# Mutating a minibinder against the reductase component of p-hydroxyphenylacetate 3-hydroxylase

The target is the reductase component of p-hydroxyphenylacetate 3-hydroxylase from Cardiobacteriaceae, possibly a single domain of it.

Target sequence: MIDAHEFKAAMRLFASGITVLTWKGADTPVQGITVSAFSSLSLHPPLVLFCIDQDAYIYPELCEQKTLIINILAEGQTDLAYQFASGDRSQLEEHLSTANNAALPMLKNAQANLVVNIVNRLAQGDHDIFIAEIQESHIYPERGPLLYYNSRIFHKDAAH

Starting binder sequence: MEIEELRERLIEFLKNHSNFPNFQDEEDVENIVEFQIKRVEKKPPEEQQEFMEEQLKTIEEHER

A model of the two together, with the target as the first chain:
Amino acid sequence: MIDAHEFKAAMRLFASGITVLTWKGADTPVQGITVSAFSSLSLHPPLVLFCIDQDAYIYPELCEQKTLIINILAEGQTDLAYQFASGDRSQLEEHLSTANNAALPMLKNAQANLVVNIVNRLAQGDHDIFIAEIQESHIYPERGPLLYYNSRIFHKDAAH
Amino acid sequence: MEIEELRERLIEFLKNHSNFPNFQDEEDVENIVEFQIKRVEKKPPEEQQEFMEEQLKTIEEHER
């Protein structure tokens, strides 16, 4: 069985998109967390999954949510990816829209906003697998992707 | 509060309680923390203390 160092060394080589989960907080207009462990799961019904560390600071609050938004981030949203990863909830109002059937906070300018219902949750080792059914989608395929690879966030534009 | 104290608190919190990327290493934590430190440094000096306190709210709620 491999150790933690070998496991992390292998996993960081798998390039991925970046998502942010958002929902309405009890005392805030938005709560959320950045997630890279996201996958499609099923077409009929339309299911996705994401994995959450049981020690993540938002895990107890997330476990109470029945409906939330999965935001697939676009190029230009590196700052939001880091901010939601850090737990910083400041100055988010300008980035939010509630223009969806659930009236839940979603991130403007993302590649996609997915309104989902949580339909199952499975504990496996130190993470939970959350299984969610997509109820509504807003997609903007013309926007470039935001990518994670090997501890770096990438976008299309070259630095000068 | 000093910016270095914020840095140390963010590093300790995120090492143990973050979810991005899945299965972080030290470089991932450093990137997130440096992003937040740069946001503080961009604020006018008179605003920095309140802004740092806002960034610590999640940590303080978790420690409660």

All structures and binding outcomes here are computed predictions, and none has been measured.

## Phe51Met

With the starting binder as the template, what does methionine do at position 51 in helix 3?

Result: The calculation is indifferent, and the template stays. Phenylalanine only grazes target Ser90 and Gln91, and methionine brushes these and Asp88 just as lightly. Nearby hydrogen bonds rearrange, but neither nonpolar side chain seems to offer this polar loop much.

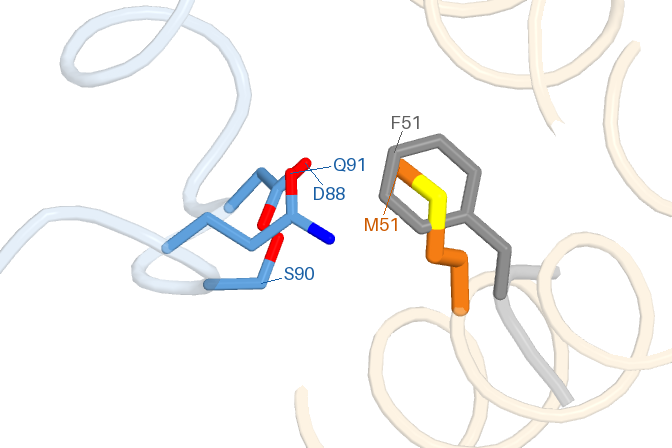
Phe51Met beside target Asp88, Ser90 and Gln91, with the old side chain gray, the new one orange and target residues blue. Dashes in these pictures mark polar contacts in a single prediction; the text follows the consensus of the predictions, so the two can differ.

## Asn19Arg

How does arginine fare at position 19, in the binder's loop between helices 1 and 2?

Result: The mutant is disfavored by the calculation. Asparagine lies against target Ile33 and Ile52 and hydrogen-bonds to the Asp53 backbone. Arginine gives these up for contact with target Ala56 and a salt bridge to Asp53, which apparently cannot replace the compact fit.

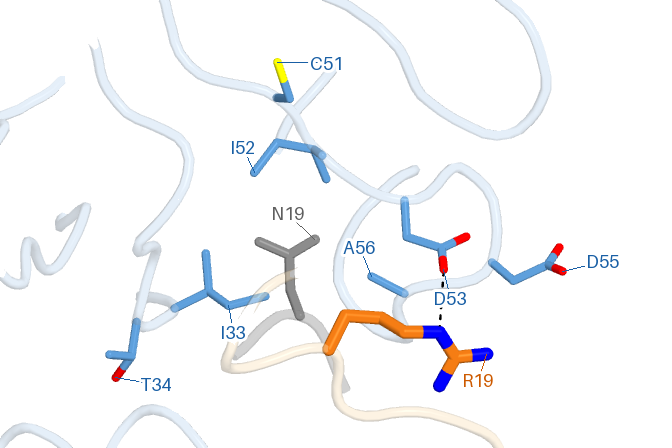
Asn19Arg among target residues including Ile33, Ile52, Asp53 and Ala56.

## Arg39Tyr

What happens when tyrosine replaces Arg39 in binder helix 2?

Result: The calculation disfavors it. A salt bridge to target Asp88 gives way to a hydrogen bond with Gln91, suggesting that positive charge is more useful here than a neutral polar group.

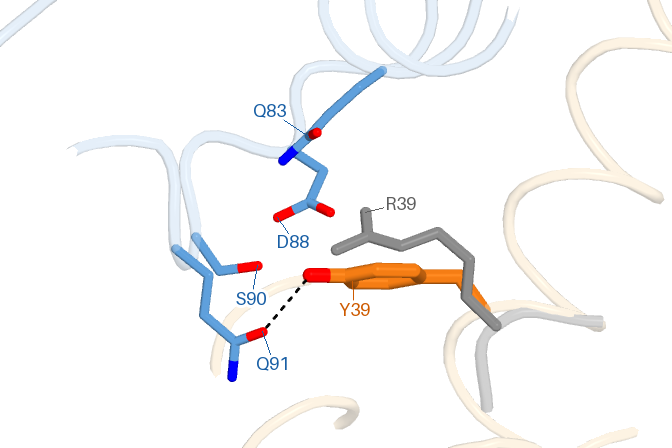
Arg39Tyr with target Gln83, Asp88, Ser90 and Gln91.

## Phe20Leu + Asp28Thr

What comes of leucine in the binder's loop together with threonine in helix 2?

Result: This pair is disfavored. Phe20 nestles among target Ile18, Thr34, Ser36, Ala85, Tyr148 and Ile153, whereas leucine reaches only Thr34, Ala85 and Tyr148. Thr28 keeps aspartate's hydrogen bond to target Tyr148 and now bonds to Ser151 through that residue's backbone. An underfilled pocket is a likely cause, though neither mutation is tested alone.

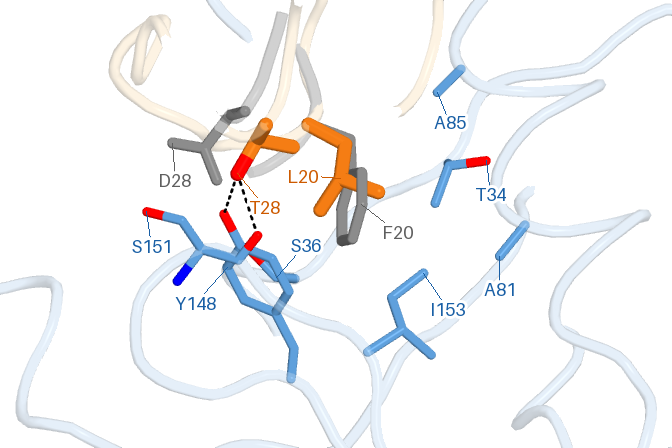
Phe20Leu + Asp28Thr with target residues including Thr34, Ala85, Tyr148 and Ser151.

## Phe23Ile

How does a branched aliphatic side chain compare with a ring at binder loop position 23?

Result: Isoleucine is favored by the calculation, and this mutant becomes the template. Phenylalanine touches target Phe7 and His127, while isoleucine settles against Phe7, Lys8 and Met11, probably a better match for that helical surface. Binder Asn19 gains a hydrogen bond to the target Thr34 backbone, and the binder's Asn22 backbone gains one to target His127, although binder Gln24 loses its bond to target Lys8.

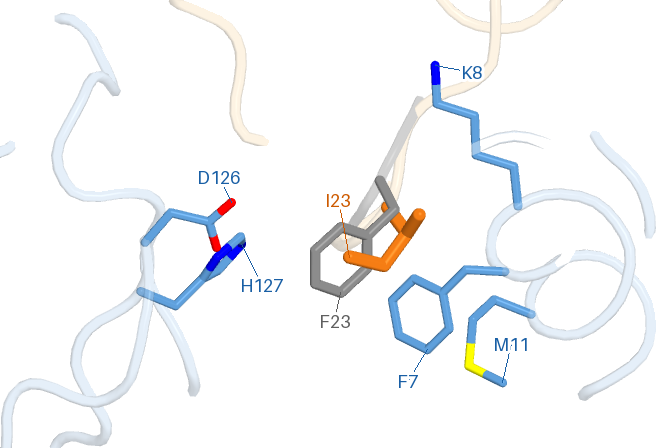
Phe23Ile with target Phe7, Lys8, Met11, Asp126 and His127.

## Phe20Met + Glu54Asp

What follows from methionine in the binder's loop and a shorter acid in helix 3?

Result: The calculation strongly disfavors the mutant. Of the target pocket around Phe20, methionine retains only Thr34 and Ala85, and binder Ile23 slips off target Met11. Asp54 loses glutamate's faint touch on target Ser90. The missing ring looks like the larger cost, but the effects are not separated.

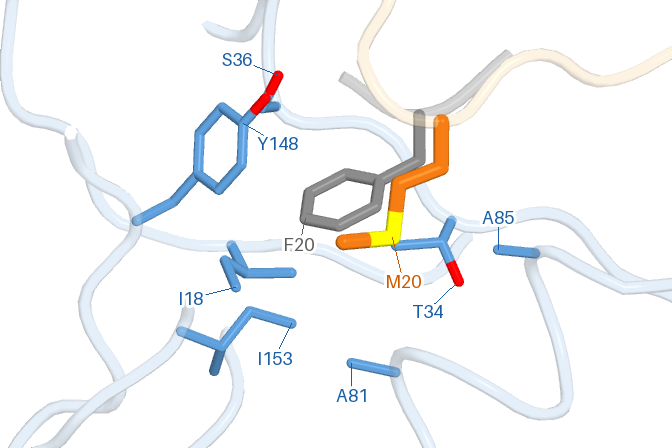
Phe20Met amid target residues including Ile18, Thr34, Ala85, Tyr148 and Ile153.

## Phe35Asn + Phe51Gln

What if amides replace these phenylalanines in binder helices 2 and 3?

Result: The pair is favored, and both mutations join Phe23Ile in the template. Asn35 keeps contact with target Tyr82 but releases Asp79 and Gln83. Gln51 hydrogen-bonds to target Ser90 and Gln91, which phenylalanine only skims, and binder Arg39 also gains a bond to Ser90. A polar partner for this loop may supply what methionine could not, although Asn35 may share the credit.

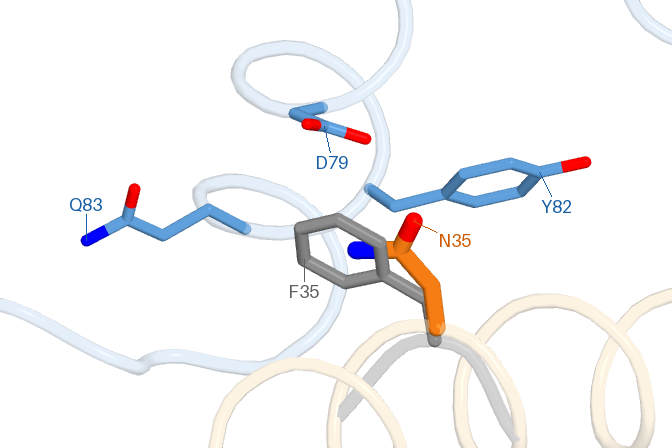
Phe35Asn with target Asp79, Tyr82 and Gln83.

## Phe20Asn + Asn22Glu

How does the binder's loop respond to an amide at 20 and an acid at 22?

Result: This mutant is strongly disfavored. Asn20 replaces the ring's extensive packing with a hydrogen bond to the target Thr34 backbone. Position 22 loses target Ser36, Ala37 and His127, and its backbone bonds to Tyr148 instead. Binder Pro21 and Ile23 also lose packing, suggesting that the whole loop sits differently.

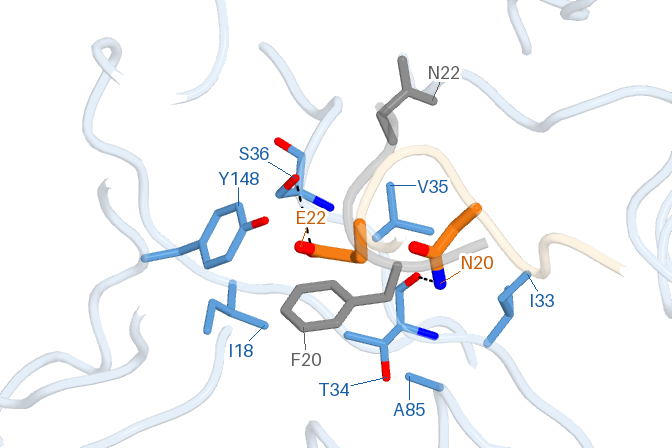
Phe20Asn + Asn22Glu, with the old binder overlaid on the new pose, near target residues including Thr34, Ser36 and Tyr148.

## Phe13Lys + Asn31Phe

What is the effect of lysine in binder helix 1 combined with phenylalanine in helix 2?

Result: The calculation disfavors them by a wide margin. Phe13 rests on target Tyr57, while lysine finds no lasting partner. Phe31 keeps target Tyr82 and adds Arg152, but lacks asparagine's hydrogen bond to the Ser151 backbone. Either loss could be responsible.

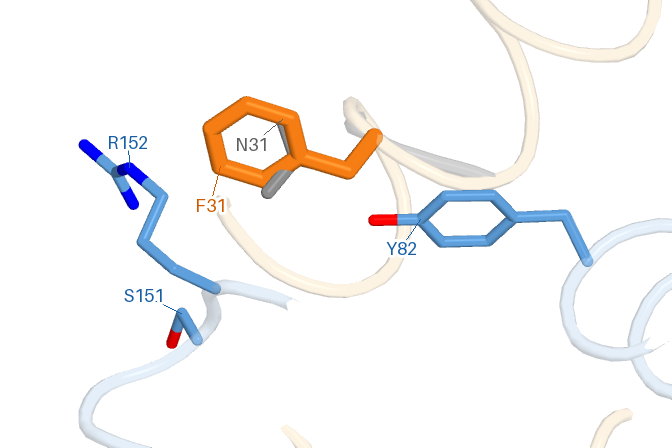
Asn31Phe with target Tyr82, Ser151 and Arg152.

## Asn16Lys

What does a positive charge do at position 16 of binder helix 1?

Result: It is neither favored nor disfavored, so the template keeps asparagine. Both side chains make only glancing contact with target Asp55. An opposite charge nearby does not guarantee a salt bridge.

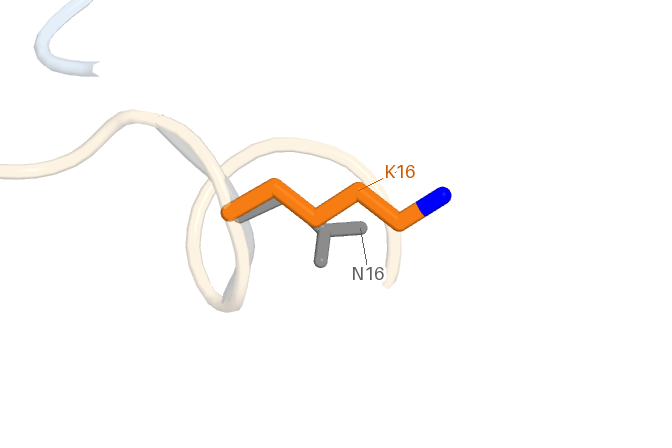
Asn16Lys, with no target residue near enough to draw.

## Leu14Glu + Glu27Asn

What happens when binder helix 1 gains an acid and helix 2 gives one up?

Result: The mutant is strongly disfavored. In the template, Leu14 touches target Ser86, and Glu27 forms salt bridges with target Arg12 and Arg152. The mutant cannot be placed reliably on the target, so its contacts are unknown. Charging a nonpolar position and removing those bridges are both plausible causes.

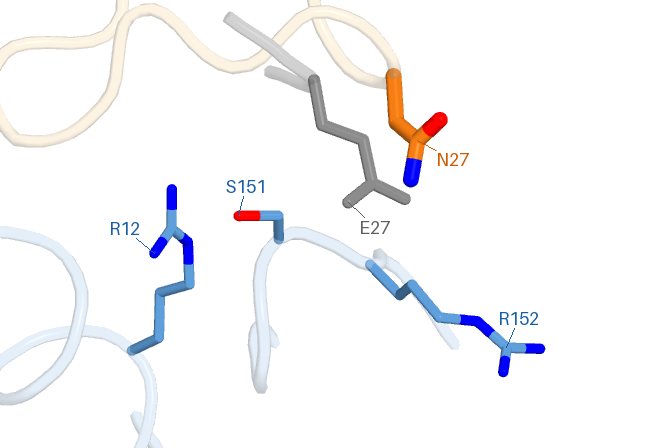
Glu27Asn with target Arg12, Ser151 and Arg152.

## Ile32Leu

How does leucine compare with its isomer at position 32 in binder helix 2?

Result: Leucine is disfavored by the calculation. Isoleucine spans target Tyr82, Ala85 and Ser86, but leucine meets only Tyr82, and binder Arg39 and Gln51 lose their hydrogen bonds to target Ser90. With size unchanged, the position of the branch seems to matter.

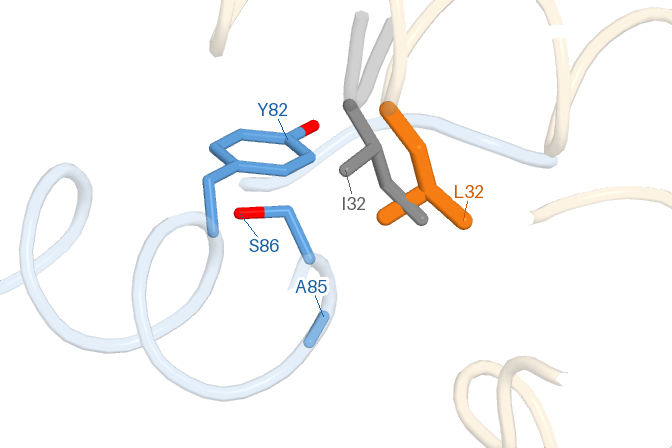
Ile32Leu with target Tyr82, Ala85 and Ser86.

## Ile32Thr

What about threonine, which branches where isoleucine does, at the same binder position?

Result: The calculation disfavors this too. Threonine still touches target Tyr82, Ala85 and Ser86, so the contacts alone do not explain the outcome. Taken with leucine, it suggests that the site needs nonpolar bulk as well as branching near the backbone.

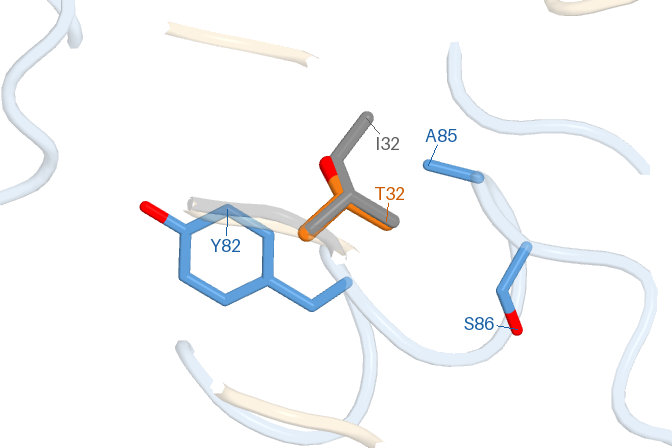
Ile32Thr with target Tyr82, Ala85 and Ser86.

## Phe13Trp

How does a larger ring fare at position 13 in binder helix 1?

Result: Tryptophan is disfavored. Both rings lie against target Tyr57, and binder Asn19 even gains a hydrogen bond to the target Thr34 backbone. The contacts offer no clear reason for the decline.

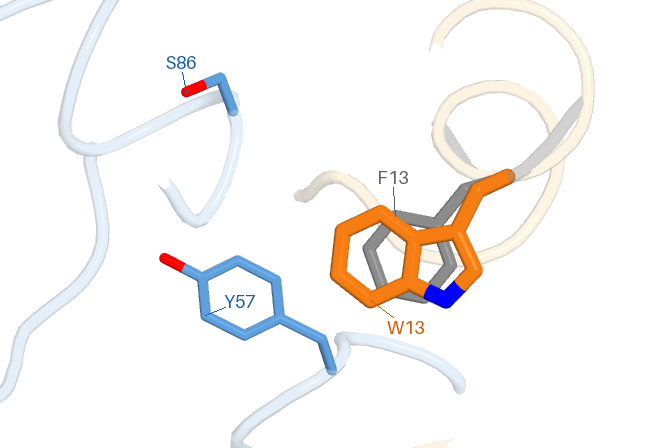
Phe13Trp with target Tyr57 and Ser86.

## Asn19Asp

What follows when the amide at binder loop position 19 becomes an acid?

Result: The calculation strongly disfavors the mutation. Aspartate preserves the packing against target Ile33 and Ile52 and the bond to the Asp53 backbone, but brings its negative charge close to that of Asp53. Repulsion is the likely cost. Together with the arginine mutant, this points to a small, neutral side chain.

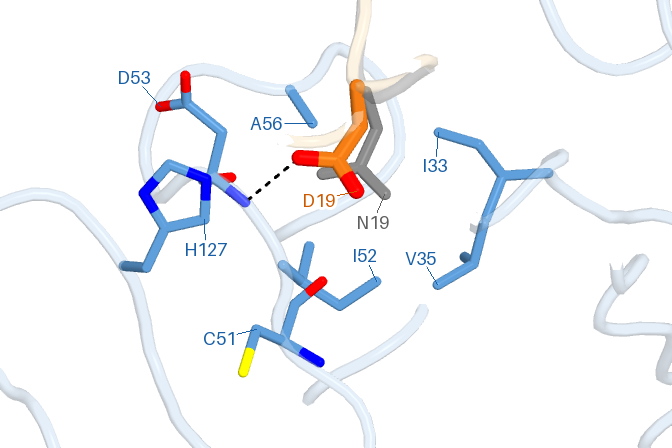
Asn19Asp among target residues including Ile33, Ile52 and Asp53.

## Pro21Ala + Glu54Lys

What do alanine in the binder's loop and a charge reversal in helix 3 bring?

Result: The pair is heavily disfavored. Alanine touches target Tyr148 as proline does, but binder Phe20 loses packing against target Ile18 and Ser36 while gaining backbone hydrogen bonds to Ser36. Lys54 loses glutamate's contact with target Ser90. Proline may hold the loop in shape for Phe20, though the charge reversal could also contribute.

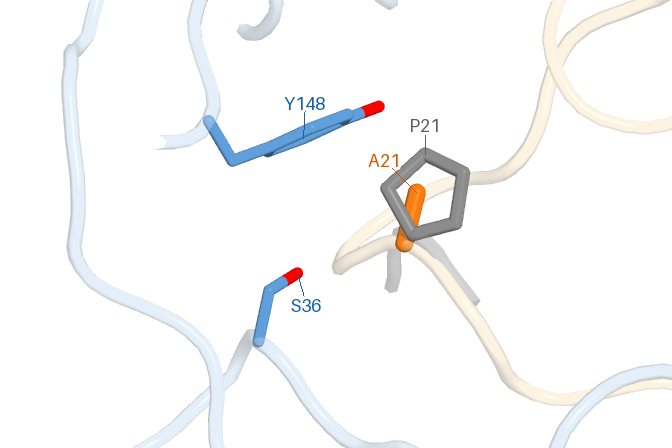
Pro21Ala with target Ser36 and Tyr148.

## Asn31Arg + Gln36His

How does binder helix 2 fare with arginine and histidine in place of these amides?

Result: The mutant is strongly disfavored by the calculation. Arg31 keeps asparagine's contacts with target Tyr82 and Ser151 but sits near the like-charged Arg152. His36 retains a hydrogen bond to target Asp88 while leaving Ser86, and binder Arg39 loses its bonds to target Gln83 and Ser90. Repulsion and the disturbed polar network may both count.

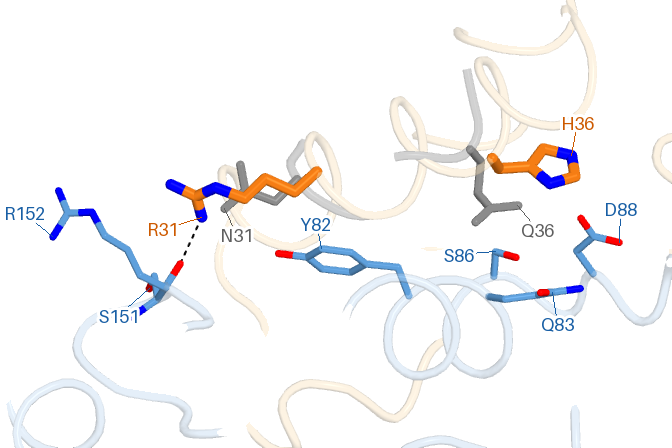
Asn31Arg + Gln36His with target residues including Tyr82, Ser86, Asp88 and Arg152.

## Lys57Tyr

What does tyrosine do in place of Lys57 in binder helix 3?

Result: The calculation disfavors it sharply. Lysine only brushes target Arg89, and tyrosine makes no persistent contact. Binder Glu61, a helical turn away, loses its salt bridge to Arg89, so the cost may be indirect.

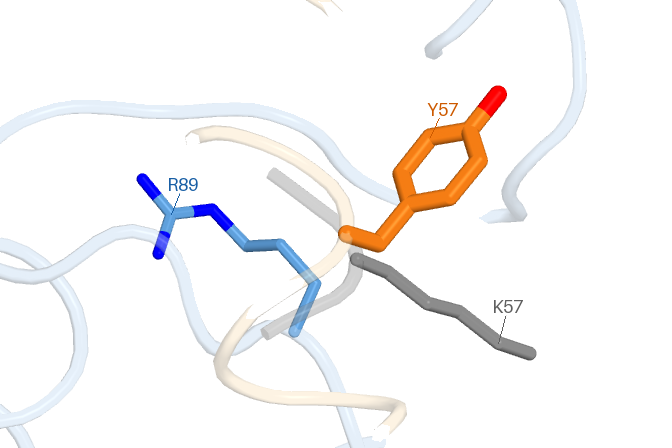
Lys57Tyr with target Arg89.

## The final design

The best design carries Phe23Ile + Phe35Asn + Phe51Gln. The calculation strongly favors it over the starting binder and predicts its interface with confidence.

Final binder sequence: MEIEELRERLIEFLKNHSNFPNIQDEEDVENIVENQIKRVEKKPPEEQQEQMEEQLKTIEEHER

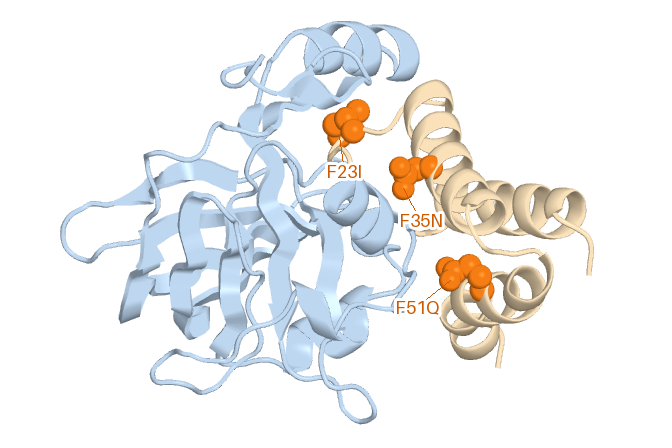
The whole final complex, with the target pale blue, the binder pale orange and side chains that differ from the start as orange spheres.

## What this target wants from a binder

The predictions favor a closely fitted binder loop built around Phe20, whose ring fills the pocket that includes target Ile18, Ala85, Tyr148 and Ile153. Every replacement tried there is disfavored, though always alongside another mutation. Around it they favor a small neutral amide at 19 and a branched aliphatic side chain at 23, facing target Phe7 and Met11. Paired mutants also suggest keeping binder Pro21 and Asn22.

On the binder's helices, the predictions favor phenylalanine at 13 against target Tyr57, isoleucine at 32 against target Tyr82, Ala85 and Ser86, and arginine at 39 for target Asp88. Amides at 35 and 51 are favored together, with the latter hydrogen-bonding to target Ser90 and Gln91. The best design also keeps binder Lys57 and the acids Glu27 and Glu61, which pair with target arginines.

The predictions argue against shrinking the side chain at binder position 20, enlarging the ring at 13, or changing the shape or polarity at 32. They also argue against negative charge beside target Asp53 and, less certainly, positive charge beside target Arg152.